Antibody recognition of a DUF2188 domain-containing protein

The target is a DUF2188 domain-containing protein from Methylobacteriaceae, or possibly one domain of it: MKFTISANTPDGPVAFQTGSPEAALDRARILADEEAQEVRVTDMHGRVYETDAFDGCFVRSQASSRLDPEPSS

The starting binder is an antibody Fv, with a heavy and a light variable domain: VH: EVQLVQSGAEVKKPGSSVKVSCKASGYEFDFFYFSWVRQAPGQGLEWMGEINGYYLSAYYAQKFQGRVTITADESTSTAYMELSSLRSEDTAVYYCARSNLVSRLFPYWGQGTLVTVSS VL: NFMLTQPHSVSESPGKTVTISCTRSSGSIDSKYLQWYQQRPGSAPTTVIYRGSKRPSGVPDRFSGSIDSSSNSASLTISGLKTEDEADYYCQSYDSSLRVAVFGGGTKLTVL

The predicted pose of the binder on its target:
Amino acid sequence: MKFTISANTPDGPVAFQTGSPEAALDRARILADEEAQEVRVTDMHGRVYETDAFDGCFVRSQASSRLDPEPSS
Amino acid sequence: EVQLVQSGAEVKKPGSSVKVSCKASGYEFDFFYFSWVRQAPGQGLEWMGEINGYYLSAYYAQKFQGRVTITADESTSTAYMELSSLRSEDTAVYYCARSNLVSRLFPYWGQGTLVTVSS
Amino acid sequence: NFMLTQPHSVSESPGKTVTISCTRSSGSIDSKYLQWYQQRPGSAPTTVIYRGSKRPSGVPDRFSGSIDSSSNSASLTISGLKTEDEADYYCQSYDSSLRVAVFGGGTKLTVL
């Protein structure tokens, strides 16, 4: 599984690839919190997710296998 | 966990050069800037320059332009700072620090490397 | 380039409130690039405030930051002062057009 995290920064456009939805979420949240422009996550099927005001709603809705409830804590 | 581990203390003679290393772990190198900040005994923090981990471009404080070189080796996740033409005034603790691509906040600092310049 | 000016020292009693100022000499102070660091003797600096007023995880809410555009300054306020807060405090900013980071001169906080 591969995710591309892209954004526009003051020094230019950046794009990062990761195989972990946790790493993708972490990078996207950092970039959005720092007010980078056009922060997007693209999955291996070409679906595009944008950061919203509720931080990471797109990851919880899209990466449910990683975010599913643990058996018990 | 993010760690920045720097090379050990050095004693140098005036006119020589020093190269300090800073190995980053726990995060991918290309997502950050890495800055070098020094602190002379009893003095404040002084920014020397930075390298963009993504583009590998370096930017320097005007005071150090021409004497400092900041480089990186992405394959080992290591940043380097080389300071040439050393003087006694260059005696300081040299810190590496990781900053984000946008805010230039330094949330993680290395342990510091003491460089002593004496005749 | 620009300078960030801080008082050399401040002191206050435990339980009280102290405010440390940071004034930018030229150009407008910008909260997007304004941070505060705490440094204890023999240790690397640690962040207590970023982007003018935000606290990193683990920093007590008695630490707060603010910007006053009219005086072109930032302030770090520590309420409920504890002896463990005794340290040096630095403000720091960055100018994206000049591509330079600048630290203030530092403020020694004494808690007596």

The site on the target spans strand residues T9 and G12 to T18, a helix bearing D26, R27, I30, L31, D33 and E34, and the adjoining loops. V14, F16, I30 and L31 offer nonpolar surface, while the charged residues are acidic apart from R27. At the start, the heavy chain covers the nonpolar surface, and basic residues of the light chain pair with D11, D33 and E35.

Binder residues are marked heavy or light and numbered sequentially along each chain; unmarked residues belong to the target. All structures and binding outcomes here are computed estimates, and none has been measured. Each variant is built on the best design so far, the incumbent, and its substitutions carry forward only if it becomes the incumbent itself.

(1) The heavy N100T variant is predicted to be beneficial and becomes the incumbent. In CDR-H3, threonine hydrogen-bonds to E34 and rests against it, as asparagine does. The pose shifts, with heavy Y55 meeting F16 and taking over from heavy Y54 the bond to the A15 backbone. The branched side chain may steady the loop while preserving its link to E34.

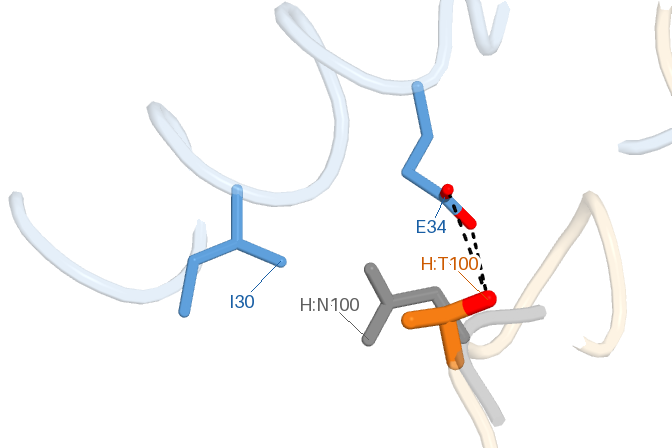
Heavy N100T near I30 and E34, with the old side chain gray, the new one orange and the target residues blue. Each close-up shows one of several predicted models, with close polar atoms joined by dashes; the text goes by what most predictions agree on, which may be fewer bonds.

(2) Heavy L101D with light Y94L and S96I is a large predicted regression from the incumbent. Beforehand, heavy L101 lies against F16 and L31, while in CDR-L3 light Y94 hydrogen-bonds to D11 and light S96 touches P10. The variant cannot be placed reliably on the target. A carboxylate facing nonpolar surface is a plausible cause, though so is the loss of the tyrosine hydroxyl.

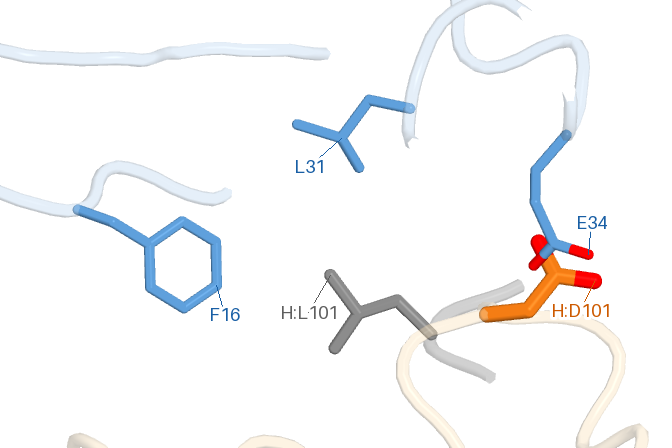
Heavy L101D, laid onto the earlier pose, with F16, L31 and E34.

(3) Relative to the incumbent, the combination of heavy N52D, L56G and T100E is expected to bind far worse. No dependable pose emerges. The two CDR-H2 positions have little or no target contact beforehand, so suspicion falls on heavy T100E, which replaces a hydrogen-bond partner of E34 with a like charge.

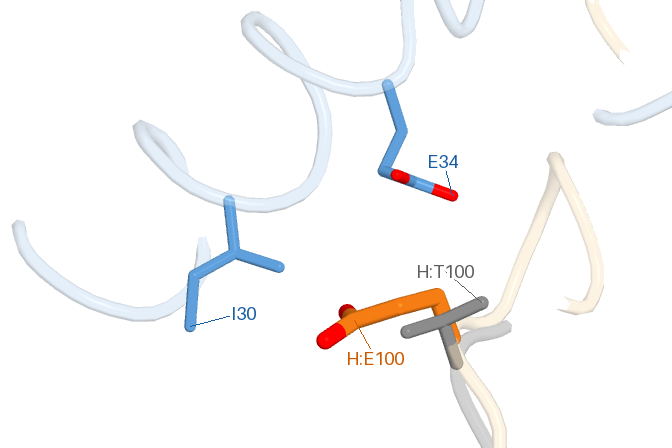
Heavy T100E with I30 and E34.

(4) For light R99H, the computed verdict is strongly detrimental. The CDR-L3 arginine lies against D11, whereas histidine scarcely reaches it, and the pose shifts. Shorter and mostly uncharged, histidine is probably a poor partner for this acidic loop residue.

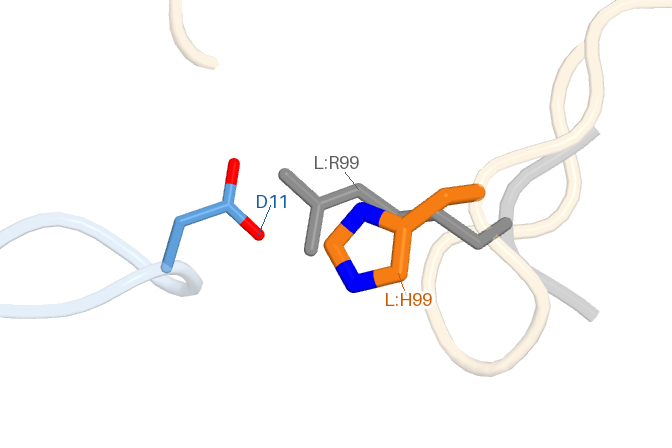
Light R99H beside D11, with the old binder laid onto the new pose.

(5) Light S31G brings essentially no predicted change from the incumbent and is not kept. Neither residue makes a lasting target contact from this CDR-L1 position. Elsewhere, heavy E28 gains a salt bridge to R27, without evident benefit.

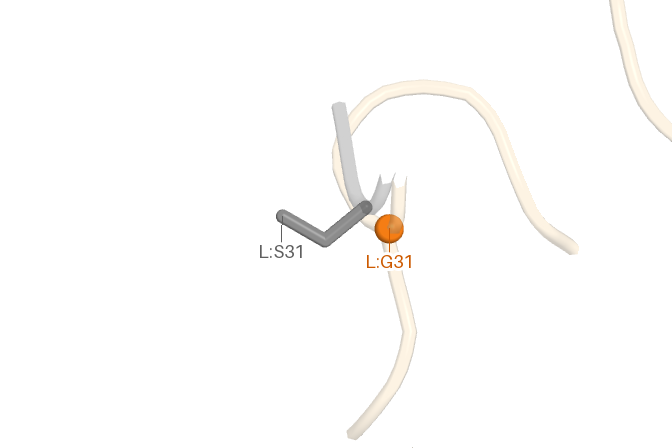
Light S31G, with no target residue close enough to be drawn.

(6) Against the incumbent, heavy F31L and S99A with light S96I are expected to bind worse. In CDR-H1, heavy F31 spans F16, R27, I30 and L31; leucine loses I30, and the pose shifts. Heavy position 99 still has no steady contact, and light position 96 stays against P10. The missing ring is the likeliest cause, although this variant does not isolate it.

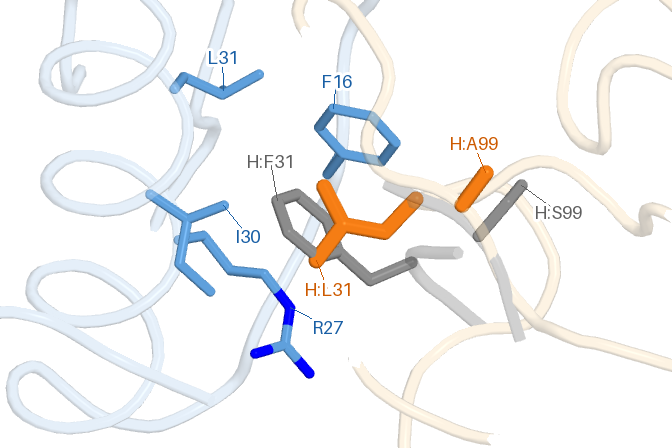
Heavy F31L and S99A with F16, R27, I30 and L31.

(7) The variant combining heavy F31L, Y55K and L101F is predicted to be strongly detrimental. All three original residues touch F16, and heavy Y55 also bonds to the A15 backbone. Reshaping so much of the surface around F16 may spoil the fit, but the new pose is too uncertain to show how.

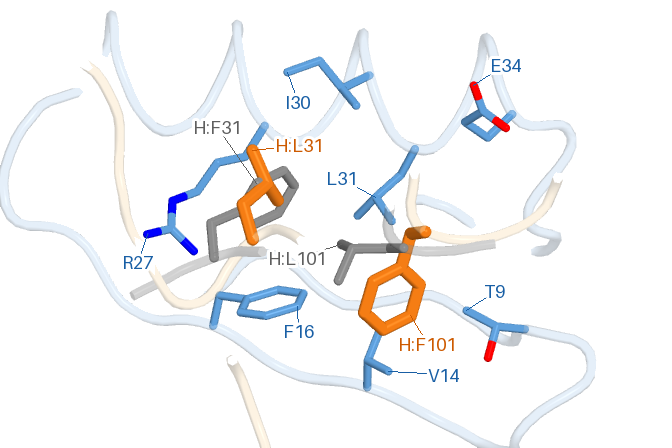
Heavy F31L and L101F with target residues including F16, I30 and L31.

(8) Heavy F31L alone is a large computed regression. The phenylalanine's contacts with strand and helix give way to a complex with no reliable pose. Leucine is also nonpolar, so the size and flatness of the ring probably matter. The contacts do not explain why the penalty is milder in variant 6.

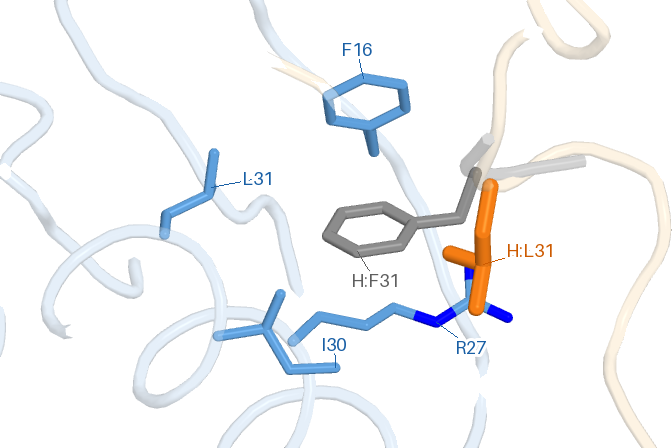
Heavy F31L, laid onto the earlier pose, with F16, R27, I30 and L31.

(9) Compared with the incumbent, heavy F31R is expected to bind far worse. In a shifted pose, arginine only grazes F16 and gives up R27, I30 and L31. Its charge is presumably ill suited to a nonpolar patch bordered by another arginine.

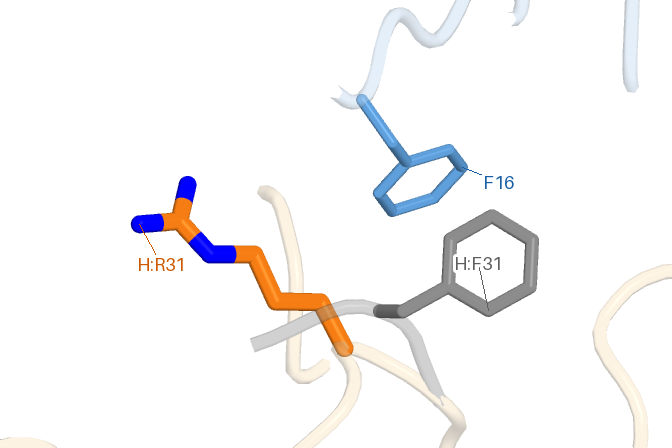
Heavy F31R beside F16, with the old binder laid onto the new pose.

(10) For heavy F32Y, T100V and S103D together, the predicted verdict is strongly detrimental. In the incumbent, heavy F32 brushes I30, while heavy T100 and S103 both hydrogen-bond to E34. The variant has no trustworthy pose. Removing both hydroxyls and setting an acid beside E34 is a likely explanation, though the individual effects cannot be separated.

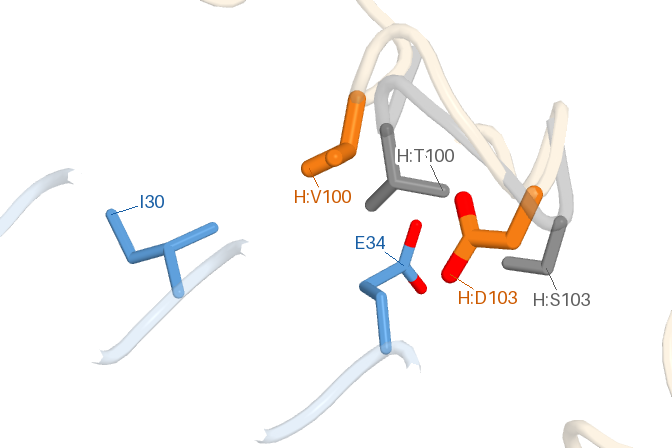
Heavy T100V and S103D, laid onto the earlier pose, with I30 and E34.

(11) Heavy N52S is a predicted improvement and becomes the incumbent, retaining heavy N100T. The CDR-H2 asparagine only skims F16, and serine has no steady target contact, so the benefit appears indirect. Heavy Y27 gains a hydrogen bond to D26 and contact with R27 and I30, while heavy E28 escapes the like charge of D26. The smaller residue may let the neighbouring loops settle more comfortably.

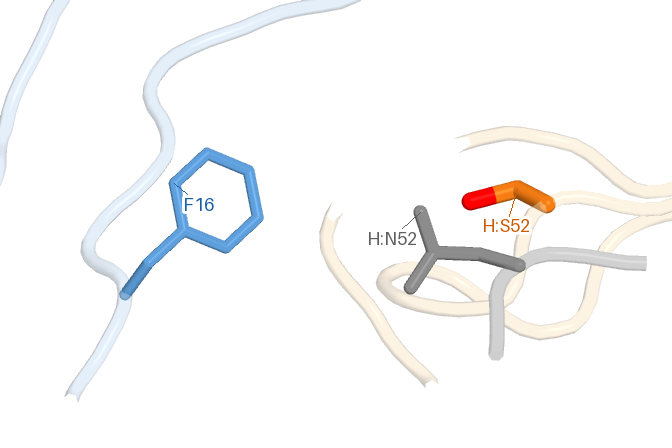
Heavy N52S with F16.

(12) Relative to this incumbent, heavy E28L is expected to bind far worse. The CDR-H1 glutamate hydrogen-bonds to T18 and forms a salt bridge with R27. Leucine can do neither and hardly meets R27, and heavy Y27 also loses I30. The lost polar pairing probably accounts for much of the cost.

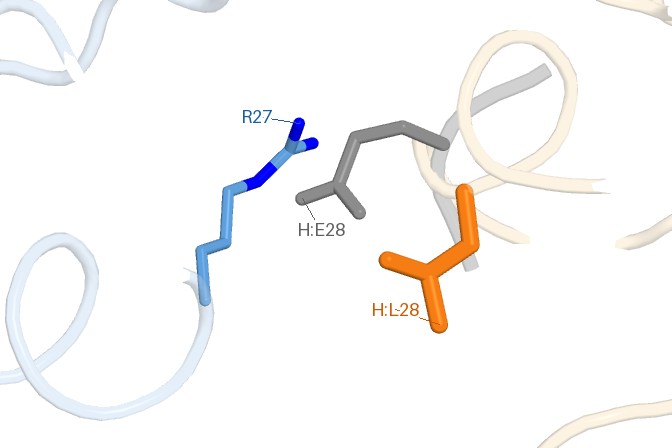
Heavy E28L beside R27, with the old binder laid onto the new pose.

(13) Heavy F31L, now in the presence of heavy N52S, is computed to be strongly detrimental. Phenylalanine still spans F16, R27, I30 and L31 in the incumbent, and leucine again leaves the pose unresolved. The preference for the ring appears to survive the change in CDR-H2.

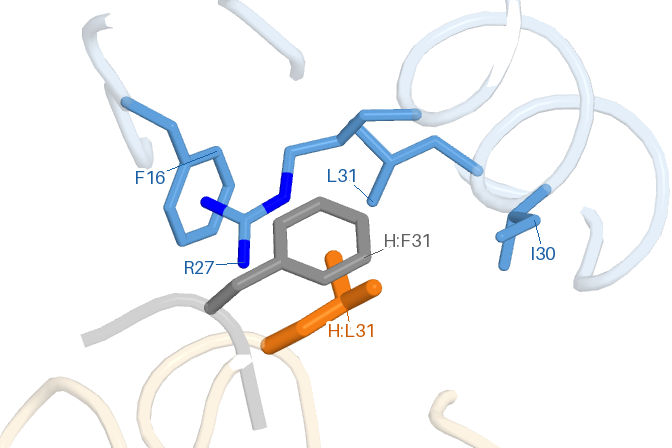
Heavy F31L with F16, R27, I30 and L31.

(14) Heavy G26E, Y27E and L101P together bring no appreciable predicted change, and the incumbent stands. Heavy position 26 loses a marginal touch on R27, and heavy position 27 trades its contacts with D26, R27 and I30 for a backbone hydrogen bond to R27. Proline meets L31 where heavy L101 meets T9 and F16. Heavy E28 loses its polar contacts and heavy S103 a bond to E34, but new packing by heavy V102 on T9 and heavy S103 on E34 may compensate. The contacts do not fully explain so neutral a result.

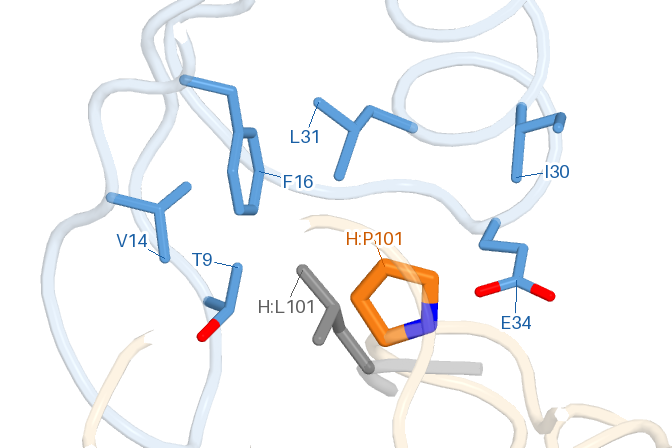
Heavy L101P with target residues including T9, F16 and L31.

(15) Set against the incumbent, heavy F34Y is expected to bind about the same and is not adopted. Neither ring at this CDR-H1 position holds a target contact. Elsewhere, light R51 moves its packing from E35 to D33 and gains a salt bridge there, while light Y50 loses its hydrogen bond to D33. These changes may cancel.

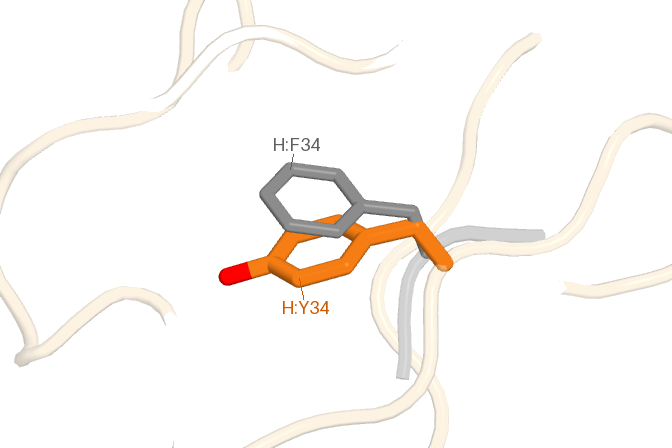
Heavy F34Y, with no target residue close enough to be drawn.

(16) The variant carrying heavy D30R and Y55P with light R51Y is predicted to be strongly detrimental. Beforehand, heavy D30 touches F16, heavy Y55 lies along D11, G12 and V14 and bonds to the target backbone, and light R51 in CDR-L2 forms a salt bridge with E35. No credible pose remains. Proline lacks tyrosine's reach and hydroxyl, and tyrosine lacks arginine's charge, so several losses probably combine.

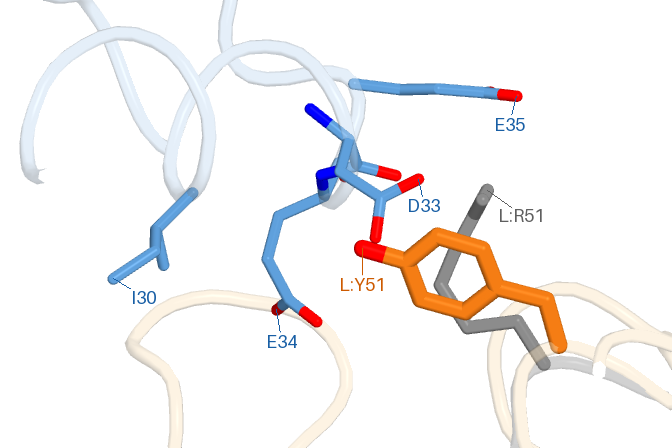
Light R51Y, laid onto the earlier pose, with I30, D33, E34 and E35.

(17) Light K32H is a large predicted regression. The CDR-L1 lysine only just reaches E35, whereas histidine rests against it and bonds to the E34 backbone. However, heavy D30, Y33 and Y54 lose contacts with F16, D11 and V14 respectively, even as other heavy-chain contacts form. Those losses, or the removal of positive charge near an acidic surface, may outweigh the gains.

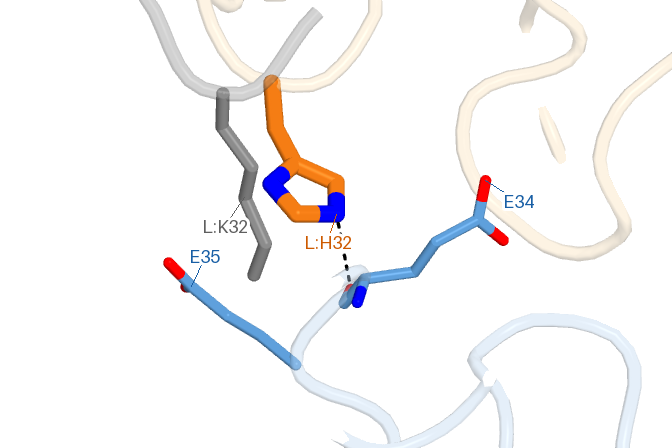
Light K32H with E34 and E35.

(18) Relative to the incumbent, heavy F34Y and S99A with light K54T are expected to bind better, and all three are kept. Neither heavy position has a steady target contact before or after. In CDR-L2, threonine gives up the salt bridge from light K54 to D33, and light R51 takes up that pairing while losing its packing on E34 and E35. Heavy F34Y alone produces a similar move without benefit, so the contacts do not explain the gain, and no single substitution can be credited.

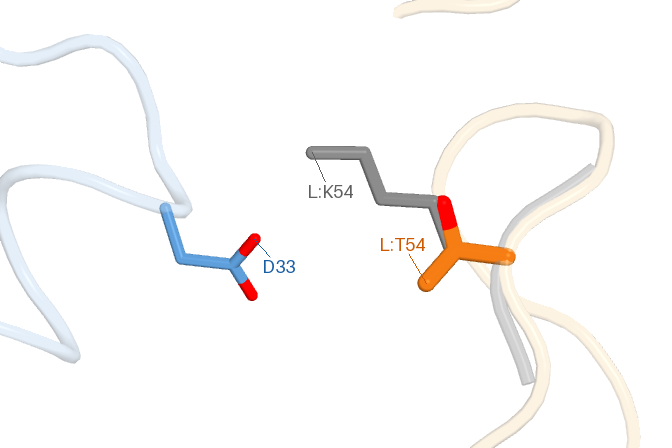
Light K54T with D33.

The best design overall carries heavy F34Y, N52S, S99A and N100T with light K54T, and is predicted to bind far better than the start, through a confidently modelled interface: VH: EVQLVQSGAEVKKPGSSVKVSCKASGYEFDFFYYSWVRQAPGQGLEWMGEISGYYLSAYYAQKFQGRVTITADESTSTAYMELSSLRSEDTAVYYCARATLVSRLFPYWGQGTLVTVSS VL: NFMLTQPHSVSESPGKTVTISCTRSSGSIDSKYLQWYQQRPGSAPTTVIYRGSTRPSGVPDRFSGSIDSSSNSASLTISGLKTEDEADYYCQSYDSSLRVAVFGGGTKLTVL

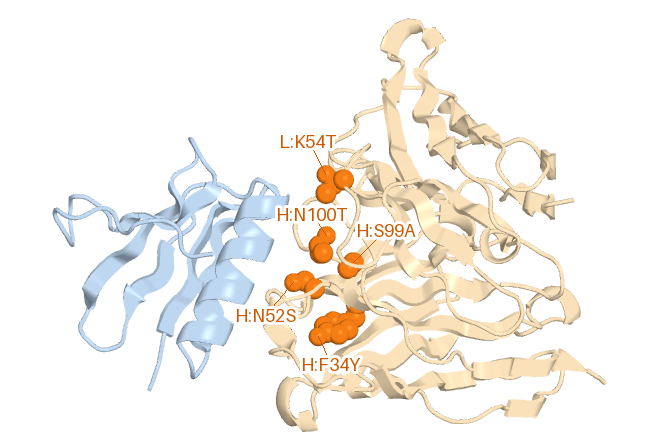
The final complex, with the target pale blue, the binder pale orange and the side chains that differ from the start as orange spheres.

The predictions favor a binder that covers the nonpolar surface between strand and helix. The clearest preference is for phenylalanine at heavy 31, against F16, R27, I30 and L31, where neither leucine nor arginine serves. Heavy L101 adds nonpolar contact, although proline is tolerated there in one combination. Heavy Y54 and Y55 line the strand and hydrogen-bond to its backbone, and nearby heavy 52 does better with a small serine than with asparagine.

Around this centre, the favored design matches the target's polar groups. The hydroxyls of heavy T100 and S103 engage E34, and heavy E28 pairs with R27. Heavy R104 meets D11, light R51 meets D33 and E35, and arginine at light 99 and lysine at light 32 are both preferred to histidine. Not every charge is needed, since light K54 can go when light R51 covers D33. The predictions argue against removing the ring at heavy 31, making heavy 28 nonpolar or weakening the charge at light 32 and 99. Less certainly, because the evidence comes from combined substitutions, they also argue against acids at heavy 100, 101 and 103, close to E34 and the nonpolar surface.